A glutamate sits in a loop of the target, a DUF551 domain-containing protein from Eikenella corrodens, near strands bearing a methionine, a histidine and a tyrosine. A nanobody is modelled against this site. Every structure and change in binding here comes from computation rather than experiment.

Target: MTPEGIERERRAFESWYSRAYLPAAAHGRTFSKYQAGTYRLQHVQDAWQAWQARAAQSEWISVEDRLPEYKNDREQFLIMCQWKREPKTYFYKTSRLLKMLDHIYFDSEPCGADVIYWQPLPAPPTTNPAA

Starting nanobody: QVQLVESGGGLAQAGGSLRLSCAASGRTSSISLMAWFRQPPGKEREFVAAGRWSDGSTYYADSVKGRFTISRDNAKNTVYLQMNSLKPEDTAVYYCAAFRKPKDSGNGYRAYWGQGTQVTVSS

Here is the predicted structure of the unmutated complex.
């Protein structure tokens, strides 16, 4: 996600948080941040991290629109693939990005299918927290 | 939506030649690069050769330089791989790939793959 995309999500989050938990005249320090951009109030920071995780997990992105930023050949993504011979059927798998020359693309192991959508992997489930 | 069909594979003797073809159809606008990959038995798929659409540049894996030549026809929807001086190590399923630029300009491309053609080189 670009810095501009992060700022857009941050604005949406703060608007939602204000509606959900504070009156319209929200306390002026609710969204105050350290220099590095972390919220000073821990419960706001926790909510922001949850917001980002849910937003990342809920969006399928078309490979016709964009691909993720290439960082390395180990980062994994959830991909939706369409069978060439049975185009009404889809399957899901994890995949990494590969680089050939200046071209970045998904590593699609089965050659009978095309990658059509992707999203970041969901965060792993937390360990069973104490009730 | 790009469909790729490979042909021209088969059996060859060591030292022989084969010519592979890959015909692209469908939405072929914005193809930036066409390439050949191969998957030897029991190994991961590896790069063989690529041809850049915009300027015709060609690129080869070290293992095939001087023996293989990638080319395309004037219609620019078909690429060829001329494989000379074949070795048993060239035995693999050969896949054609096309890389198409998406709407947003990042450095990502959508890859389309053919179903592959078998090349077997006997000693």

Numbering runs sequentially along each chain, not by an antibody scheme. Mutations are always in the nanobody, and each candidate is built from the running best, initially the starting design.

## Positions 102 and 109

Problem: In the binding loop CDR3, Pro102 rests on target Glu64, while Tyr109 lies against target His103 and pairs backbones with target Ile104. With leucine in place of Pro102 and histidine in place of Tyr109, would one anticipate a drop in predicted binding?

Solution: No, comparable binding is predicted, and the starting design stays. Leucine also reaches target Val63 and Leu67, and histidine hydrogen-bonds to target His103, without net benefit.

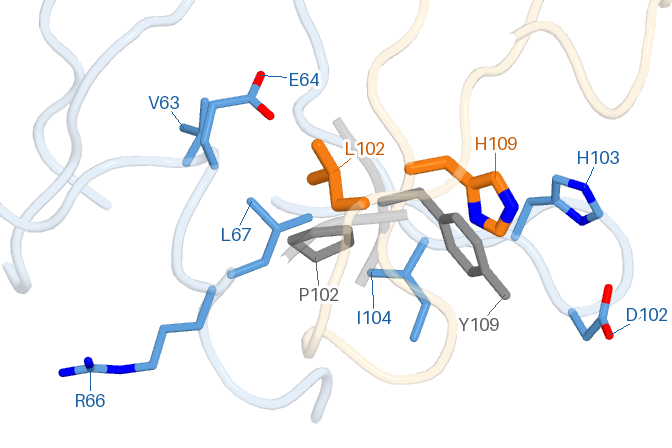
Leu102 and His109 near target Glu64, Leu67 and His103, with old side chains gray, new ones orange and target residues blue. The close-ups each come from a single predicted structure, whose polar contacts are dashed; the text follows the consensus of the predictions, so the two can differ.

## Position 99

Problem: Phe99 in CDR3 nestles against target Met100, His103 and Tyr105. Does aspartate in place of Phe99 compromise predicted binding?

Solution: Yes, severely in the prediction, and it is dropped. The model cannot place this candidate reliably. A short, charged side chain probably cannot replace a ring on this largely nonpolar patch.

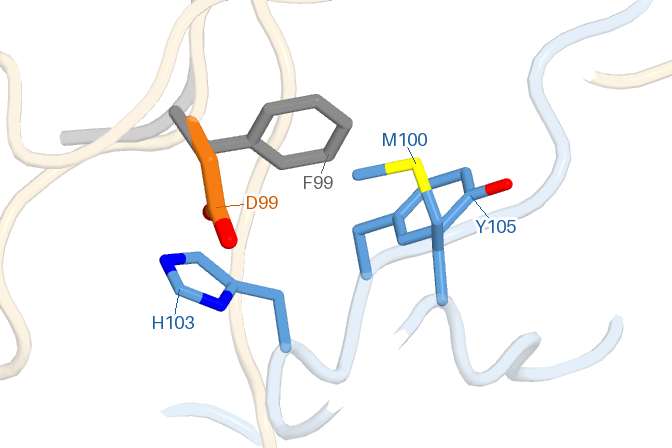
Aspartate in place of Phe99, laid onto the earlier pose beside target Met100, His103 and Tyr105.

## Positions 104 and 110

Problem: In CDR3, Asp104 pairs backbones with target Asp65, while Arg110 contacts target Val63 and forms a salt bridge with target Glu64. With glycine in place of Asp104 and isoleucine in place of Arg110, does the nanobody lose predicted affinity?

Solution: No, it gains a great deal of predicted affinity and becomes the running best. Gly104 bonds to the backbone of target Glu64, and Ile110 lies against target Val63 and Glu64. Removing an acid near acidic residues may help, as may nonpolar packing, but their contributions cannot be separated.

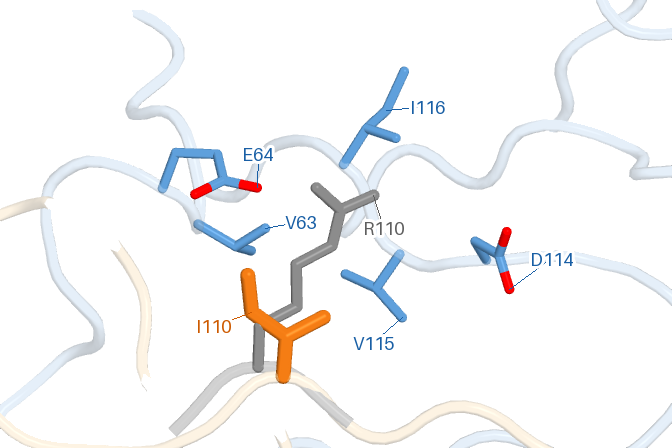
Isoleucine in place of Arg110, near target Val63, Glu64 and Val115.

## Positions 106 and 109

Problem: Gly106 in CDR3 grazes target Asp65 and Arg66, and Tyr109 meets target His103 and Ile104. Does histidine in place of Gly106, with serine in place of Tyr109, undermine the running best?

Solution: No, it keeps pace in the model but is not adopted. His106 finds no lasting partner. Ser109 hydrogen-bonds to target His103 and keeps the backbone pairing, suggesting that the ring is dispensable.

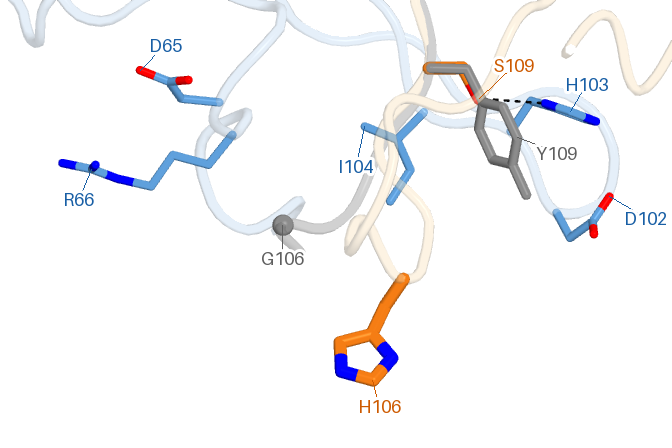
His106 and Ser109 near target Asp65, Arg66, His103 and Ile104.

## Position 103

Problem: Lys103 in CDR3 now only brushes target Glu64. With arginine in place of Lys103, would the modelled complex be more or less stable?

Solution: About equally stable, by prediction, so lysine stays. Arginine bonds to target Glu64 backbone to backbone, which requires no particular side chain.

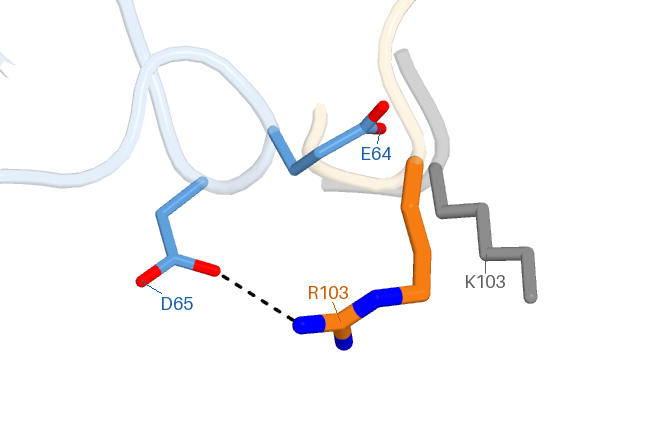
Arginine in place of Lys103, near target Glu64 and Asp65.

## Position 111

Problem: Ala111 in CDR3 touches target Tyr105. True or false: with methionine in place of Ala111, the nanobody is no longer predicted to bind as well.

Solution: False; it is predicted to bind better and becomes the running best. Methionine meets the same tyrosine, and its longer nonpolar chain probably covers more of the ring.

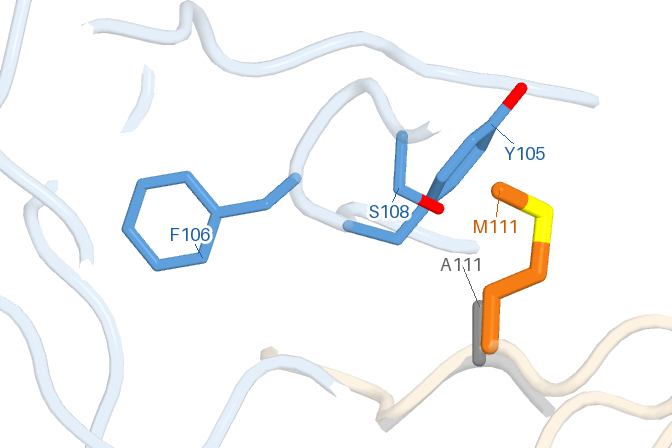
Methionine in place of Ala111, near target Tyr105, Phe106 and Ser108.

## Positions 105 and 111

Problem: Ser105 in CDR3 skims target Asp65 and Arg66, and Met111 rests on target Tyr105. With glycine in place of Ser105 and leucine in place of Met111, would the nanobody be expected to bind less well?

Solution: No, better binding is predicted, and both mutations are carried forward. Leucine keeps the tyrosine contact, glycine hardly meets the target, and the nanobody's Lys103 gains backbone hydrogen bonds to target Glu64. Either leucine's shape or a more pliable loop could be responsible.

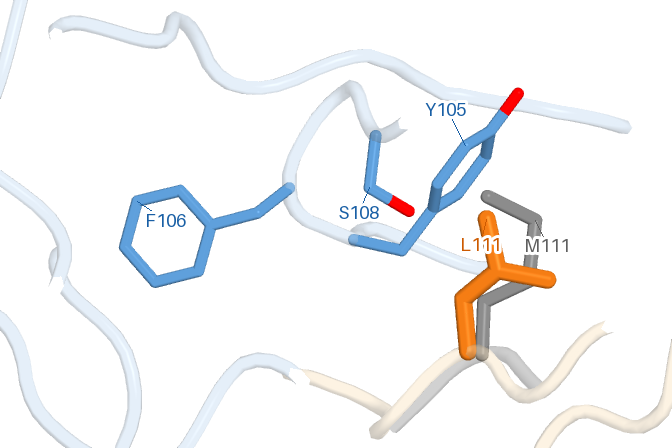
Leucine in place of Met111, near target Tyr105, Phe106 and Ser108.

## Positions 59 and 111

Problem: Tyr59 in CDR2 leans on target Leu101, and Leu111 on target Tyr105. Does aspartate in place of Tyr59, with lysine in place of Leu111, compromise computed binding?

Solution: Yes, predicted binding weakens, and the pair is dropped. Both contacts persist, but the nanobody's Phe99 loses touch with target His103. Either new charge may be costly against a water-avoiding partner.

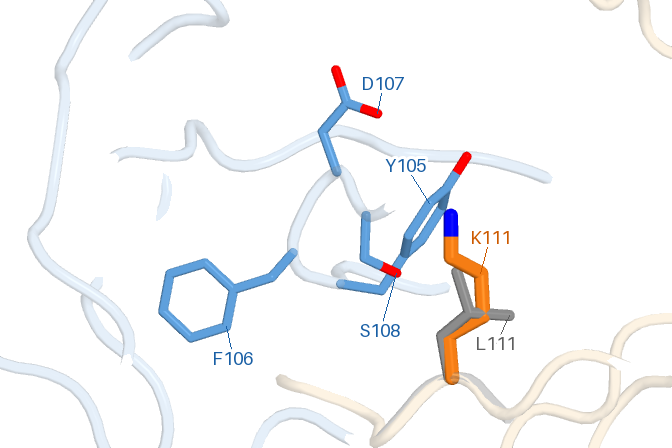
Lysine in place of Leu111, near target Tyr105 and Asp107.

## Positions 99 and 104

Problem: Phe99 sits against target Met100, His103 and Tyr105, and Gly104 bonds to target Glu64. With tyrosine in place of Phe99 and histidine in place of Gly104, is the nanobody expected to lose affinity?

Solution: Yes, much predicted affinity is lost, and neither is kept. Tyrosine retains the ring's partners, but His104 bonds to target Asp65 instead, and the nanobody's Pro102 leaves target Glu64. A shifted loop or a poorly accommodated hydroxyl could be the cause.

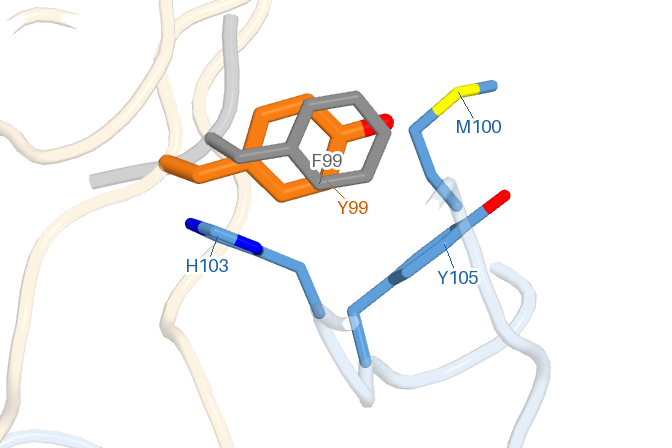
Tyrosine in place of Phe99, near target Met100, His103 and Tyr105.

## Positions 33 and 109

Problem: Leu33 in CDR1 contacts target Leu101 and His103, and Tyr109 meets target His103 and Ile104. Does serine in place of Leu33, with histidine in place of Tyr109, undermine the running best?

Solution: Yes, predicted binding declines, so both are discarded. Ser33 hydrogen-bonds to target His103 but gives up target Leu101. Since His109 keeps its partners and appeared in a neutral pair earlier, losing leucine is the likelier cause.

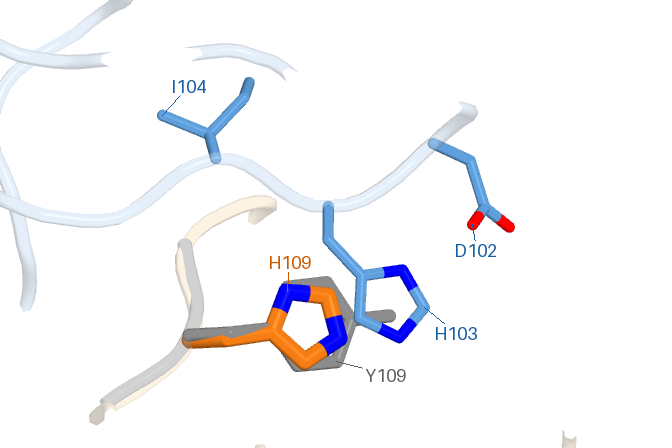
Histidine in place of Tyr109, near target Asp102, His103 and Ile104.

## Position 107

Problem: Asn107 in CDR3 makes only glancing contact with target Ile104. With glycine in place of Asn107, would the modelled complex be more or less stable?

Solution: The computed stability is about equal, and asparagine stays. Glycine merely brushes target Leu67, so this side chain seems to contribute little.

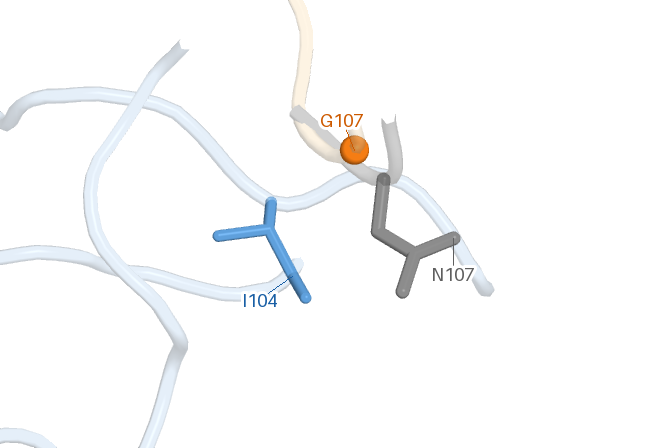
Glycine in place of Asn107, near target Ile104.

## Positions 33 and 35

Problem: In CDR1, Leu33 contacts target Leu101 and His103, and Ala35 grazes target Met100. True or false: with phenylalanine in place of Leu33 and serine in place of Ala35, the nanobody is no longer expected to bind as well.

Solution: True, it is predicted to bind far less well, and the pair is dropped. Phenylalanine keeps both partners, while serine has no consistent one. Crowding or an unsatisfied hydroxyl is possible, but the contacts do not explain so large a loss.

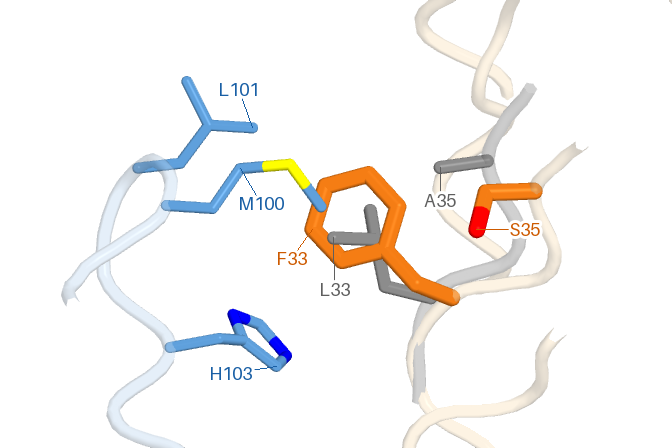
Phe33 and Ser35 near target Met100, Leu101 and His103.

## Position 59

Problem: Tyr59 leans on target Leu101. With phenylalanine in place of Tyr59, would one anticipate a fall in computed binding?

Solution: No, similar binding is predicted, and tyrosine stays. The ring still meets target Leu101, so the hydroxyl appears unnecessary.

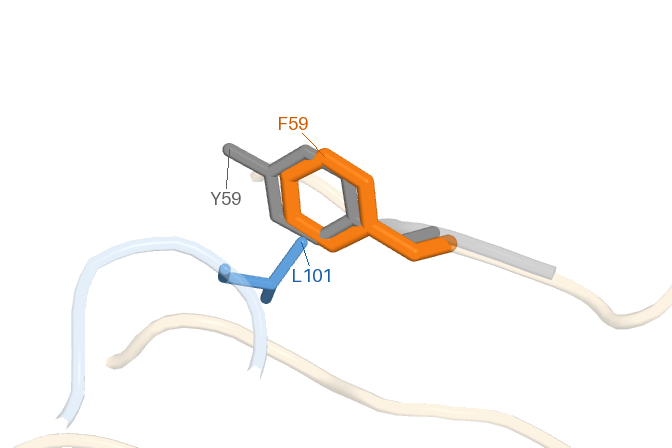
Phenylalanine in place of Tyr59, near target Leu101.

## Positions 104 and 110

Problem: Gly104 bonds to target Glu64, and Ile110 lies against target Val63 and Glu64. Does aspartate in place of Gly104, with valine in place of Ile110, compromise modelled binding?

Solution: Yes, predicted binding falls sharply, and neither is kept. Valine holds the same partners, while aspartate pairs with target Asp65 and touches target Arg66. This echoes the shift with His104 and points toward a need for glycine, though valine's smaller size may also matter.

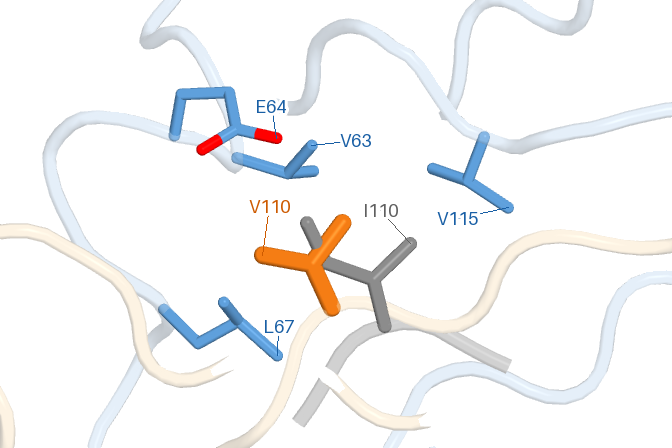
Valine in place of Ile110, near target Val63, Glu64, Leu67 and Val115.

## Positions 59 and 102

Problem: Tyr59 contacts target Leu101, and Pro102 contacts target Glu64. With valine in place of Tyr59 and lysine in place of Pro102, does the nanobody lose predicted affinity?

Solution: Yes, the computed loss is large, and the pair is dropped. Valine still meets target Leu101, and lysine stretches across target Glu64, Arg66 and Leu67. Its charge may sit poorly near the arginine, or the loop may miss proline's rigidity, though valine is not cleared.

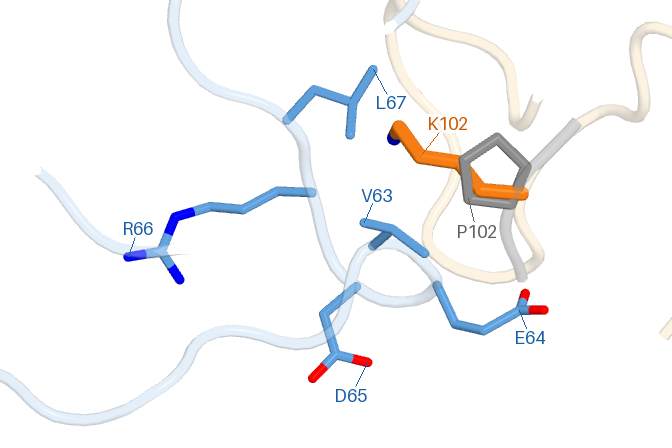
Lysine in place of Pro102, near target Glu64, Arg66 and Leu67.

## Position 59

Problem: Tyr59 still rests on target Leu101. Does alanine in place of Tyr59 undermine the running best?

Solution: No, predicted binding keeps pace, though tyrosine is retained. Even alanine touches target Leu101. This tolerance suggests that the earlier losses involving position 59 owe more to Lys111 and Lys102, although aspartate's charge could have contributed.

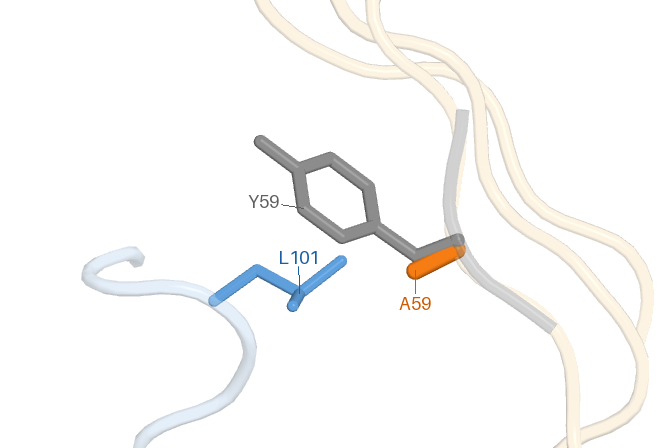
Alanine in place of Tyr59, near target Leu101.

## Position 50

Problem: Ala50 in CDR2 just reaches target Leu101. With glutamine in place of Ala50, would the modelled complex be more or less stable?

Solution: Less stable, by prediction, so alanine stays. Glutamine only skims target Met100 and Leu101, while the nanobody's Phe37 loses the former and its Leu33 the latter. The longer polar chain probably disturbs their packing.

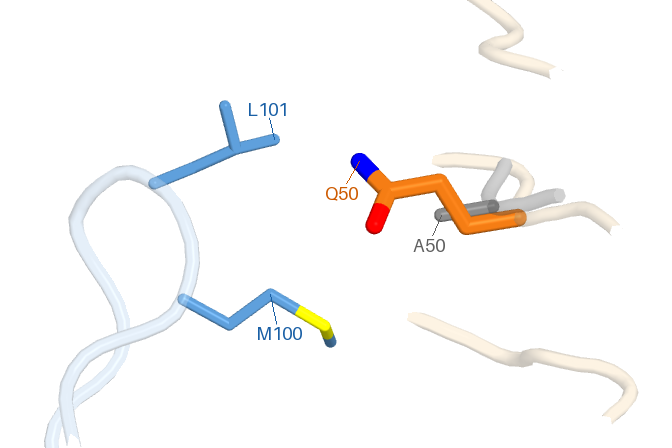
Glutamine in place of Ala50, near target Met100 and Leu101.

## What the target wants

The best design overall carries Gly104, Gly105, Ile110 and Leu111. It has a confidently modelled interface and is predicted to bind far better than the start.

Final nanobody: QVQLVESGGGLAQAGGSLRLSCAASGRTSSISLMAWFRQPPGKEREFVAAGRWSDGSTYYADSVKGRFTISRDNAKNTVYLQMNSLKPEDTAVYYCAAFRKPKGGGNGYILYWGQGTQVTVSS

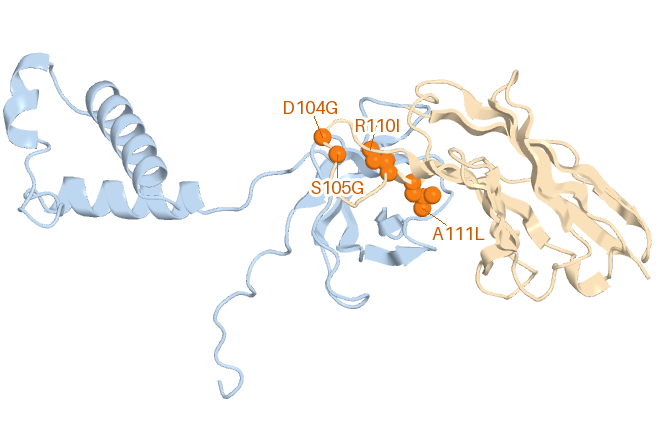
The final complex, with the target pale blue, the nanobody pale orange and side chains that differ from the start as orange spheres.

The predictions favor nonpolar cover for the target's Met100, Leu101, His103 and Tyr105, supplied by the nanobody's Phe99, Leu33, framework Phe37 and Phe47, and leucine or methionine at 111. At target Val63 and Glu64, they favor Ile110 together with Gly104, in a loop that hydrogen-bonds through its backbone. The nanobody's Arg27 and Arg100 keep salt bridges to target Glu64, and its Arg52 to target Asp102, though none was varied.

Nanobody positions 59, 103, 106, 107 and 109 appear tolerant of the neutral mutations tried. The predictions argue against aspartate at 99 and glutamine at 50. On the less certain evidence of paired mutations, they also discourage lysine at 102 or 111, replacing Leu33, and any side chain at 104.